A tryptophan on a β-strand is the landmark of this site on a CysQ family 3'(2'),5'-bisphosphate nucleotidase from Pseudomonadota, modelled from a sequence that may represent a single domain. The binder is an 83-residue miniprotein. All structures and effects on binding described here are computational estimates, and none has been tested by experiment.

Target sequence: AAPWAERREWLRFWLIYPLDGTREFVDGFDDFTVNVALVEEGRPVLGVVHAPASGLSWAGLVGEGAWRWQGSEREAIHVAPRWPPRILASRAHLDAATREWMAAIPGTRLERCGSSVKFCRIAEGLADLYPRFSPTCEWDTAAGQAVLEAAGGAVLAAETLEPLRCQQGEDLLNGHFIACASPKWRERLASVRVERFGLSGNRW

Starting binder sequence: MTKEEIEEKFKELKELFEGLKEEADKALKIYNEKKISKEEFIELMVEISKKFSEAYQSAKEFKFKLTEEESEKDKVIIIDANK

A model of the two together, with the target as the first chain:
């Protein structure tokens, strides 16, 4: 891979991750994925998420639309925000900070799901939130973020509630994030307060 | 498999992924030049992504032999799209 000194100057780049969900693959679940993203000025603008085991694909071109494929069958997809939200969490990892944050929202329903399919399920209107207060990398999130944003949702940095950005550092690490079915929930999400979240995510 | 056979297969996979990157760059170029619609562009990108998946799955046994040495970072492909 090109050195960070060069990569930090790129206006656009492809970010390709051909197997997300190694644990799901090994354990025989169907939700491991291939992720292809175009990142422009730090923002994912195009994403494709393909789940080889099911044959499903999702794609988003931010500002233009999002779609789901089953074989050759294509359909437009959109978020379907509901409150209290249907929450997705990683099958392999759900940290204590995330648990406490979710517990502060009454009436929620939790479902476990692997890989970047979580973004796509929100984009289809089948779920509403995916909070992640543990490490991820830009390659884990960029394609799903483009799909979800193209479908009307958002992926927000947990600390600022601004869109999560790529091209932030040499190691491609993300901060914590909340993927959601509606960017209109920013104030509502900001009002969810727990002591641990404040200590781990917000200094101010 | 011999060490030479493993190295040759790895080279073939790298060349395949480079070819798919070139297809993606070409699709982006003709979309930006307004030579195809957004629907045609997205269809091309979905097909390219499926080819990435197919290439990866066809090399599963080869990749599995290397998985213990390969980090998540080693599997990520990051390519300048302005060239």
């Amino acid at each position: 891979a090109a050195p960070w000194a060069e990569r930090r100057e790129w206006l656009r780049f492809w970010l390709i991750y051909p197997l997300d969900g190694t644990r799901e693959f090994v354990d025989g679940f169907d939700d491991f994925t291939v992720n292809v993203a175009l990142v422009e000025e730090g923002r994912p603008v195009l994403g494709v998420v393909h789940a080889p085991a099911s044959g499903l694909s999702w794609a988003g071109l931010v500002g233009e639309g999002a779609w789901r494929w089953q074989g050759s069958e294509r359909e437009a997809i959109h978020v379907a925000p509901r409150w209290p939200p249907r929450i997705l969490a990683s099958r392999a990892h759900l940290d204590a900070a995330t648990r406490e944050w979710m517990a502060a929202i009454p009436g929620t329903r939790l479902e476990r799901c692997g890989s970047s399919v979580k973004f796509c399920r929100i984009a289809e209107g089948l779920a509403d939130l995916y909070p992640r207060f543990s490490p991820t990398c830009e390659w884990d999130t960029a394609a799903g973020q483009a799909v979800l944003e193209a479908a009307g949702g958002a992926v927000l940095a947990a600390e600022t509630l601004e869109p999560l950005r790529c091209q932030q550092g040499e190691d491609l690490l993300n901060g914590h994030f909340i993927a959601c079915a509606s960017p209109k929930w920013r104030e509502r999400l900001a009002s969810v307060r727990v002591e641990r979240f404040g200590l781990s995510g917000n200094r101010w | 498999m011999t060490k030479e056979e493993i190295e040759e297969k790895f080279k073939e996979l790298k060349e395949l992924f480079e070819g798919l990157k070139e297809e993606a760059d070409k699709a982006l170029k003709i979309y930006n030049e307004k030579k195809i619609s957004k629907e045609e562009f997205i269809e091309l990108m979905v097909e390219i992504s499926k080819k990435f998946s197919e290439a990866y799955q066809s090399a599963k046994e080869f990749k599995f032999k290397l998985t213990e040495e390969e980090s998540e970072k080693d599997k990520v492909i990051i390519i300048d799209a302005n060239k």

The tryptophan is target W14. The binder lays two helices over the surrounding sheet, and its residues 77, 79 and 81 form backbone hydrogen bonds with target I16, W14 and R12. Each variant is compared with the parent, the best design up to that point. Replacements are always in the binder.

## Variant 1

The combination of L28E and F41H is predicted to impair binding severely. In the parent, L28 in the first helix rests against target W14 and L38, and F41 in the second helix covers target L46 and L61. The variant cannot be placed reliably on the target, so its contacts are unknown. Putting charged and polar groups against this hydrophobic surface is a plausible cause. The parent is retained.

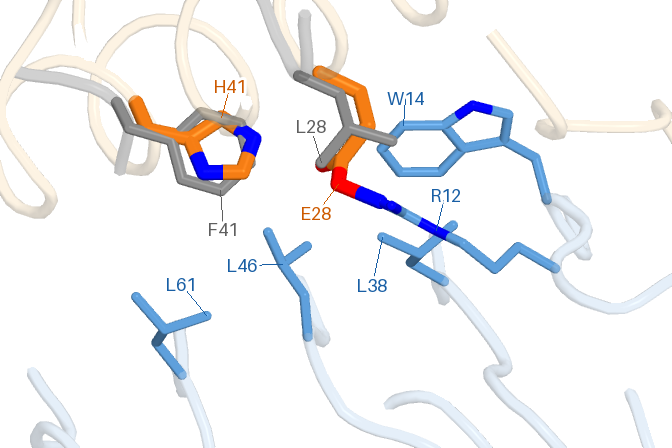
L28E and F41H near target W14, L38, L46 and L61, with old side chains in gray, new ones in orange and target residues in blue. Throughout, dashed lines are the polar contacts of just the one model drawn; the text counts only contacts that most of the models share.

## Variant 2

L28E, together with K50M and Y56K, is computed to be highly unfavorable. In the parent's second helix, K50 contacts target H50, and Y56 contacts target P18 and L19. Again no dependable binding geometry emerges. The recurrence of L28E suggests that a carboxylate is poorly tolerated beside target W14 and L38, although the loss of the Y56 ring may also contribute.

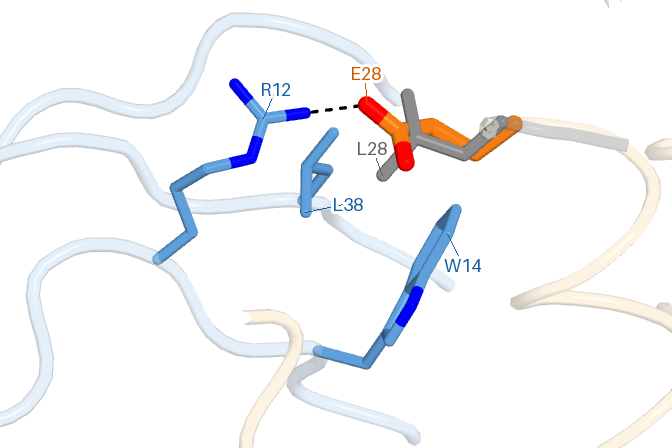
L28E beside target R12, W14 and L38.

## Variant 3

With K38A, K60R and D80K, the modelled interaction gets stronger. At position 38 in the second helix, alanine stays in contact with target E64 but gives up the lysine's salt bridge and backbone hydrogen bond to it. R60 reaches target L19, where K60 had no stable partner. On the binder strand, K80 still lies against target W10 without the aspartate's hydrogen bond, and binder A81 gains contact with target W14.

Added nonpolar contact may outweigh the lost polar bonds, but the contributions cannot be separated. This variant becomes the parent.

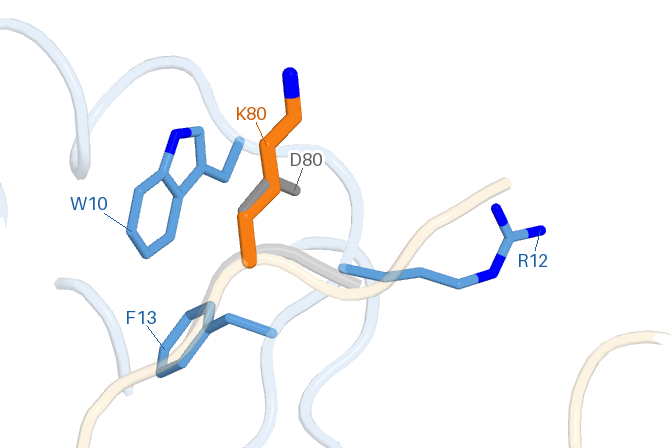
D80K with target W10, R12 and F13.

## Variant 4

A variant carrying Y31K, F41L and R60Y is predicted to bind more weakly. Y31 in the first helix and F41 both cover target L61 in the parent. K31 only grazes that residue, and L41 retains target L46 alone. Y60 extends its contacts from target L19 to T22 and F25, and binder I42 gains neighbors, while binder S49 loses target V36. These gains apparently do not compensate for removing the aromatic rings from target L61.

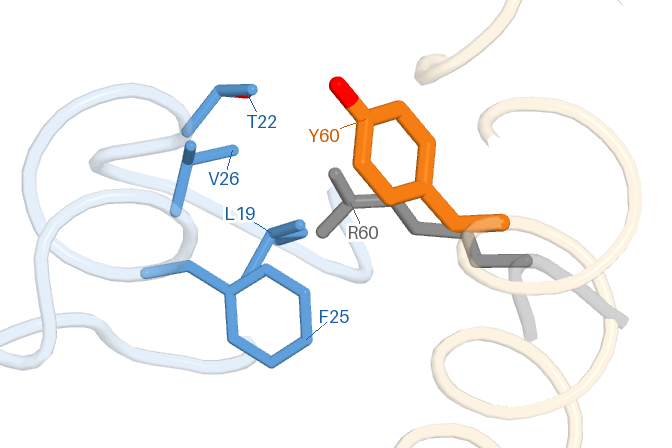
R60Y among target L19, T22, F25 and V26.

## Variant 5

The set E43G, R60M and K75S is predicted to be neutral. In this parent, E43 in the second helix only skims target W69 and R74, and G43 keeps a marginal contact with W69. M60 trades contact with target L19 for a slight approach to T22. Loop position 75 is at the fringe of target I16, Y17 and P18 as either lysine or serine. Little close contact is at stake, which may explain the result, and the parent is kept.

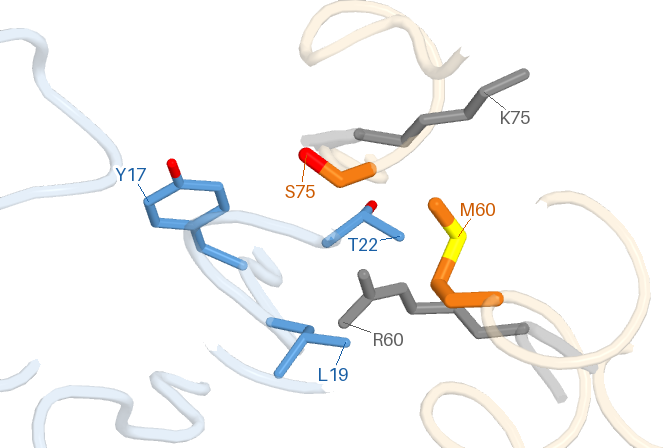
K75S and R60M near target Y17, L19 and T22.

## Variant 6

Pairing F41L with D74N is computed to be unfavorable. Loop position 74 has no persistent target contact before or after. L41 again keeps target L46 and loses L61, while binder I42 picks up L46. The likelier cause is therefore F41L: as in variant 4, leucine seems too short to span both target leucines.

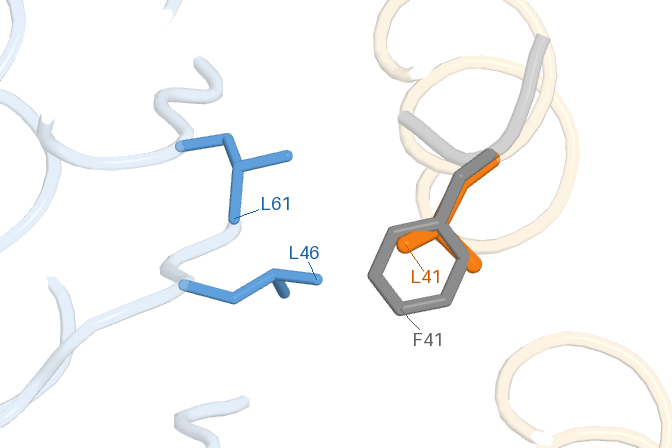
F41L beside target L46 and L61.

## Variant 7

E39N with I79F is predicted to improve binding greatly. In the second helix, N39 exchanges the glutamate's contact with target W67 for a hydrogen bond to target R74. On the strand, F79 preserves the backbone hydrogen bond to target W14 and adds side-chain contact with it, which isoleucine lacked. Binder V76 also gains contact with target Y17.

An aromatic ring against the indole could reinforce the strand pairing, although N39 may share the credit. Both replacements are carried forward.

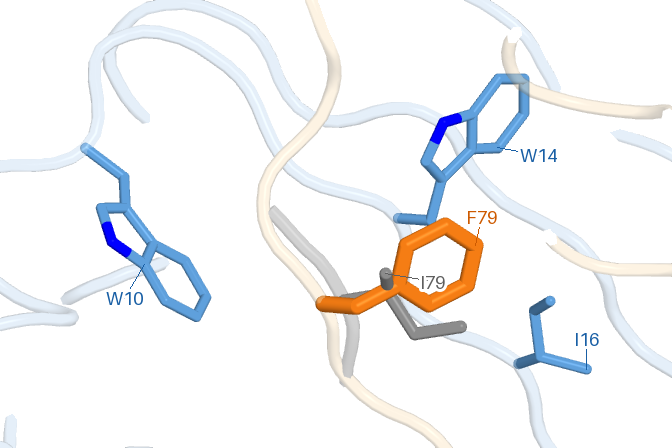
I79F with target W10, W14 and I16.

## Variant 8

The modelled interaction gets much weaker with M45I and S49M, both in the second helix. I45 contacts target W14 and L46, as methionine did. M49 extends beyond the serine's partners, target V36 and V48, to V34 and H50. Elsewhere, binder I42 loses target W69, binder K50 loses target H50, and binder K75 loses a hydrogen bond to target T22. A bulky residue at 49 or a branched one at 45 may keep the helix from seating closely.

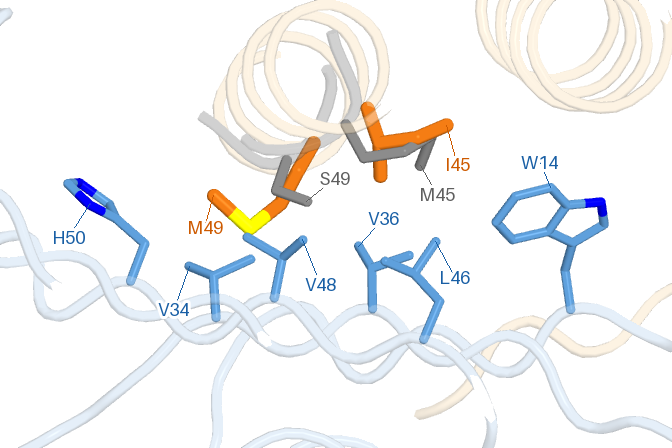
S49M and M45I against target W14, V34, V36, L46, V48 and H50.

## Variant 9

Together, S53E, E72K and F79H are predicted to be deleterious. E53 in the second helix keeps target V34 and adds P52, placing a charge beside nonpolar residues. In the loop, K72 loses the glutamate's hydrogen bond to target Y17, and binder K75 disengages from target Y17 and T22. H79 maintains both backbone and side-chain contact with target W14, but its ring is smaller and more polar. Any of these changes could contribute.

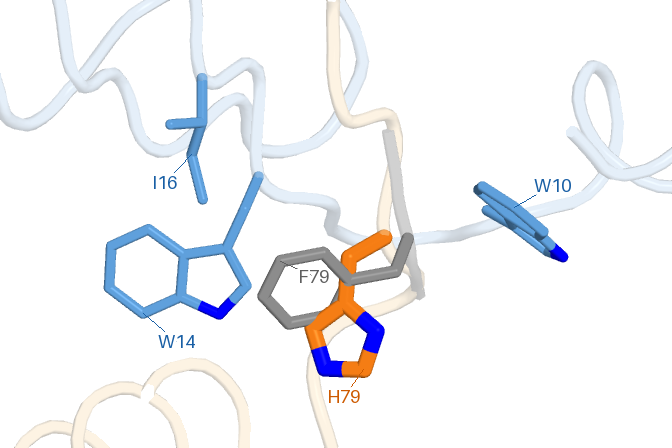
F79H with target W10, W14 and I16.

## Variant 10

Restoring two starting residues through A38K and F79I is computed to be strongly unfavorable. K38 recovers its salt bridge and hydrogen bond with target E64. I79 keeps the backbone pairing but loses side-chain contact with target W14, and binder V76 loses target Y17. The decline occurs with N39 still present, which supports a substantial role for F79 in variant 7, though a cost from K38 cannot be excluded.

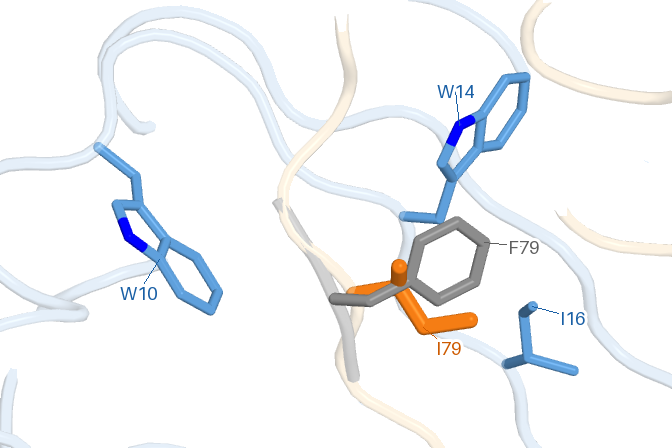
F79I with target W10, W14 and I16.

## Variant 11

K75W combined with F79M leaves predicted binding essentially unchanged. W75 lies against target P18 in place of the lysine's contacts with Y17 and T22. M79 retains both the backbone bond and the side-chain contact with target W14. Binder I78 gains target L172, while binder S49 and R60 lose target V36 and L19, respectively. Unless W75 masks a loss, a long hydrophobic side chain appears able to stand in for the ring at 79. The parent remains in place.

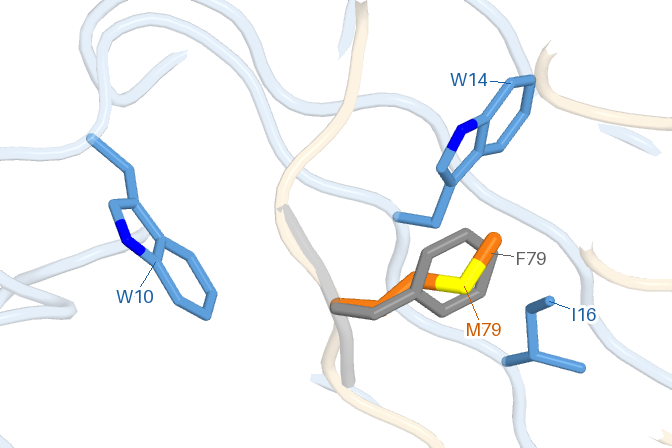
F79M with target W10, W14 and I16.

## Variant 12

The variant with E43K, F52A and F79I is predicted to bind far more weakly. K43 removes the salt bridge that E43 makes with target R74 in this parent, and only brushes target W69. A52 in the second helix no longer reaches target I16, and I79 again lacks side-chain contact with target W14. The thinner hydrophobic cover over the target strand probably matters, and a positive charge near target R74 may add to the cost.

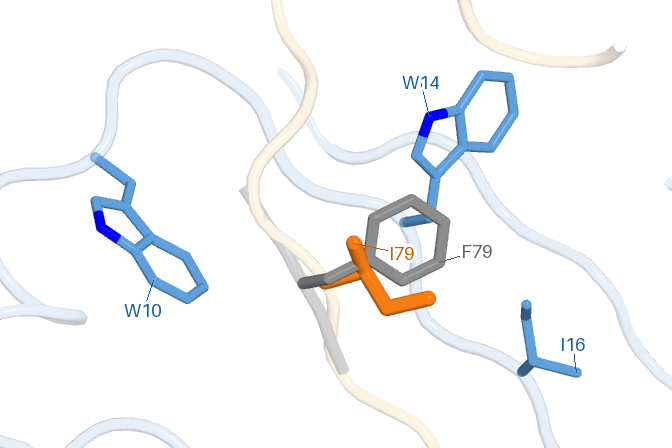
F79I near target W10, W14 and I16.

## Variant 13

The net effect of A38M, E72D and K75L is predicted to be neutral. M38 contacts target L61 and W67 instead of E64. The shorter D72 loses the hydrogen bond to target Y17, but binder D74 forms one. L75 exchanges target Y17 and T22 for P18, and binder E43 gains a hydrogen bond to target W69. These peripheral contacts seem largely interchangeable, and the parent is unchanged.

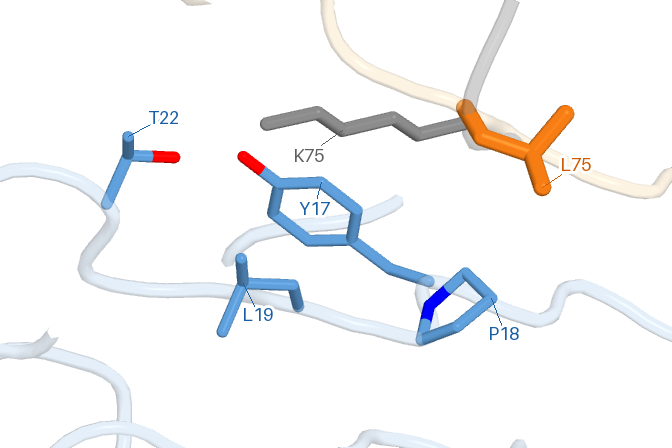
K75L near target Y17, P18, L19 and T22.

## Variant 14

L28V, M45H and K75Q are jointly predicted to impair binding markedly. V28 still contacts target W14 and L38, and H45 still contacts target W14 and L46. Q75 keeps target Y17 without the hydrogen bond to T22, and binder I77 loses side-chain contact with target I16.

These modest contact changes do not readily explain so large an effect. Since position 75 accepts varied residues in other variants, a smaller side chain at 28 or a polar one at 45 is the more probable cause.

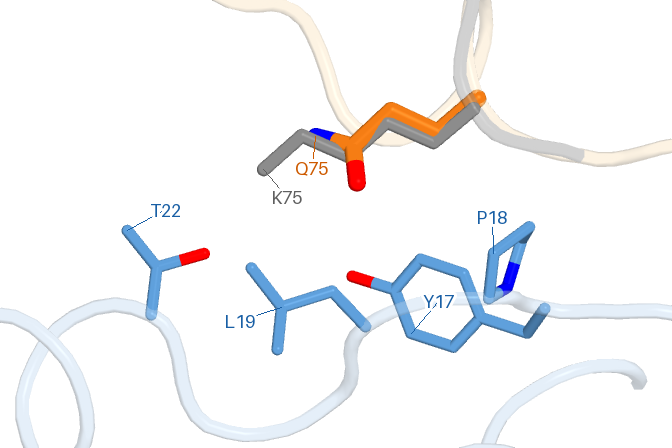
K75Q near target Y17, P18, L19 and T22.

## Variant 15

With A24E, M45L and S49N, the modelled interaction gets weaker. The binder shifts on the target, and position 24 in the first helix moves from target W14 to L19. L45 leaves target W14 and L46 for V36 and V48, the former partners of S49, while N49 hydrogen-bonds through backbone with target H50. Binder D25 loses its hydrogen bond to target W14, and binder L28 moves off target L38 and onto I16. Larger polar residues at 24 and 49 may not fit the original arrangement, though L45 could also drive the shift.

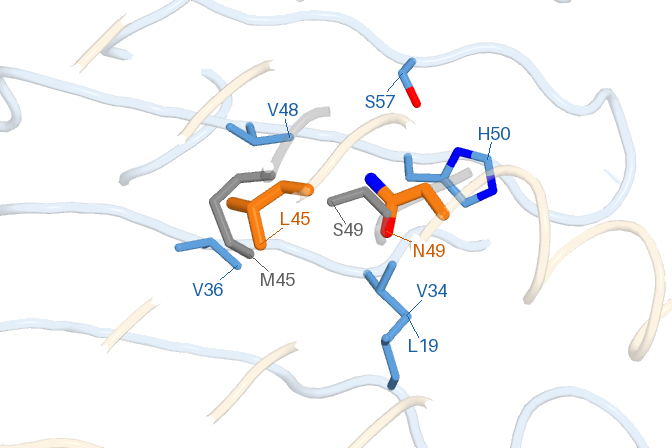
S49N and M45L with target L19, V34, V36, V48, H50 and S57, with the old binder superimposed on the new pose.

## Variant 16

The combination of D25Q, I42V and K75L is predicted to be beneficial. Q25 in the first helix keeps the hydrogen bond to target W14 without a charge, and the smaller V42 retains target L61, W67 and W69. L75 gives up the bond to target T22 and only grazes I16 and Y17.

Nearby contacts reorganize: binder D74 settles against target Y17 and P18, binder R60 reaches target F32, both Y56 and R60 leave target L19, and binder E72 loses its bond to target Y17. The contacts do not single out a cause for the gain. All three replacements are kept.

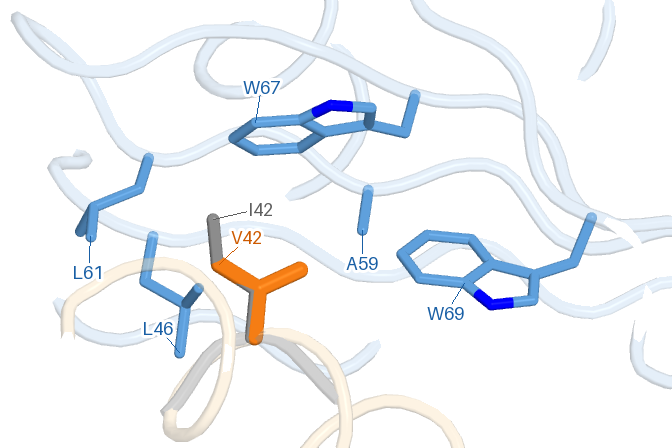
I42V among target L46, A59, L61, W67 and W69.

## Final design

Variant 16 is the best design overall and is predicted to bind far more tightly than the starting binder, with a confidently modelled interface. It carries D25Q, K38A, E39N, I42V, K60R, K75L, I79F and D80K. In its model, binder R60 also forms a salt bridge with target D20, and binder Y56 hydrogen-bonds to the backbone of target I16.

Final binder sequence: MTKEEIEEKFKELKELFEGLKEEAQKALKIYNEKKISANEFVELMVEISKKFSEAYQSAREFKFKLTEEESEKDLVIIFKANK

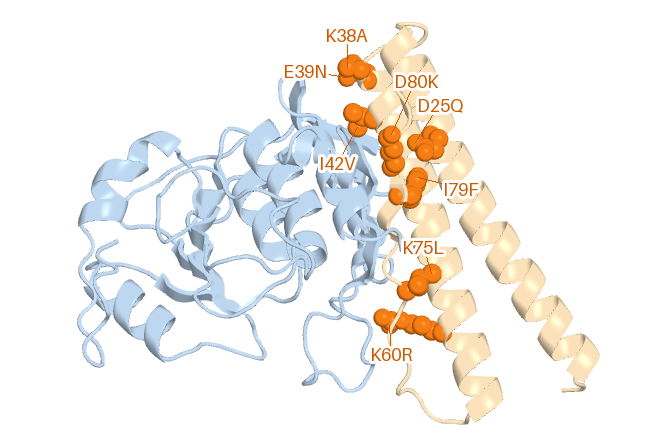
The final complex, with the target in pale blue, the binder in pale orange and side chains that differ from the start as orange spheres.

## What the target favors

The predictions favor a binder that pairs a strand with target R12 to I16 and surrounds target W14 with hydrophobic side chains. Binder position 79 is best supported as phenylalanine, with methionine a plausible alternative, and L28 and M45 complete this cluster. The helices should also supply aromatic rings, with F41 spanning target L46 and L61 and F52 covering target I16. Small residues appear to suit positions 24 and 49, and valine suffices at 42. Positions 38 and 75 tolerate more variety, and a salt bridge to target E64 is dispensable.

The computed results argue against charged or polar groups at 28, 41 and 45, leucine at 41, added bulk at 49, and isoleucine at 79. Because every variant combines replacements, these preferences are inferences, firmest where the same pattern recurs.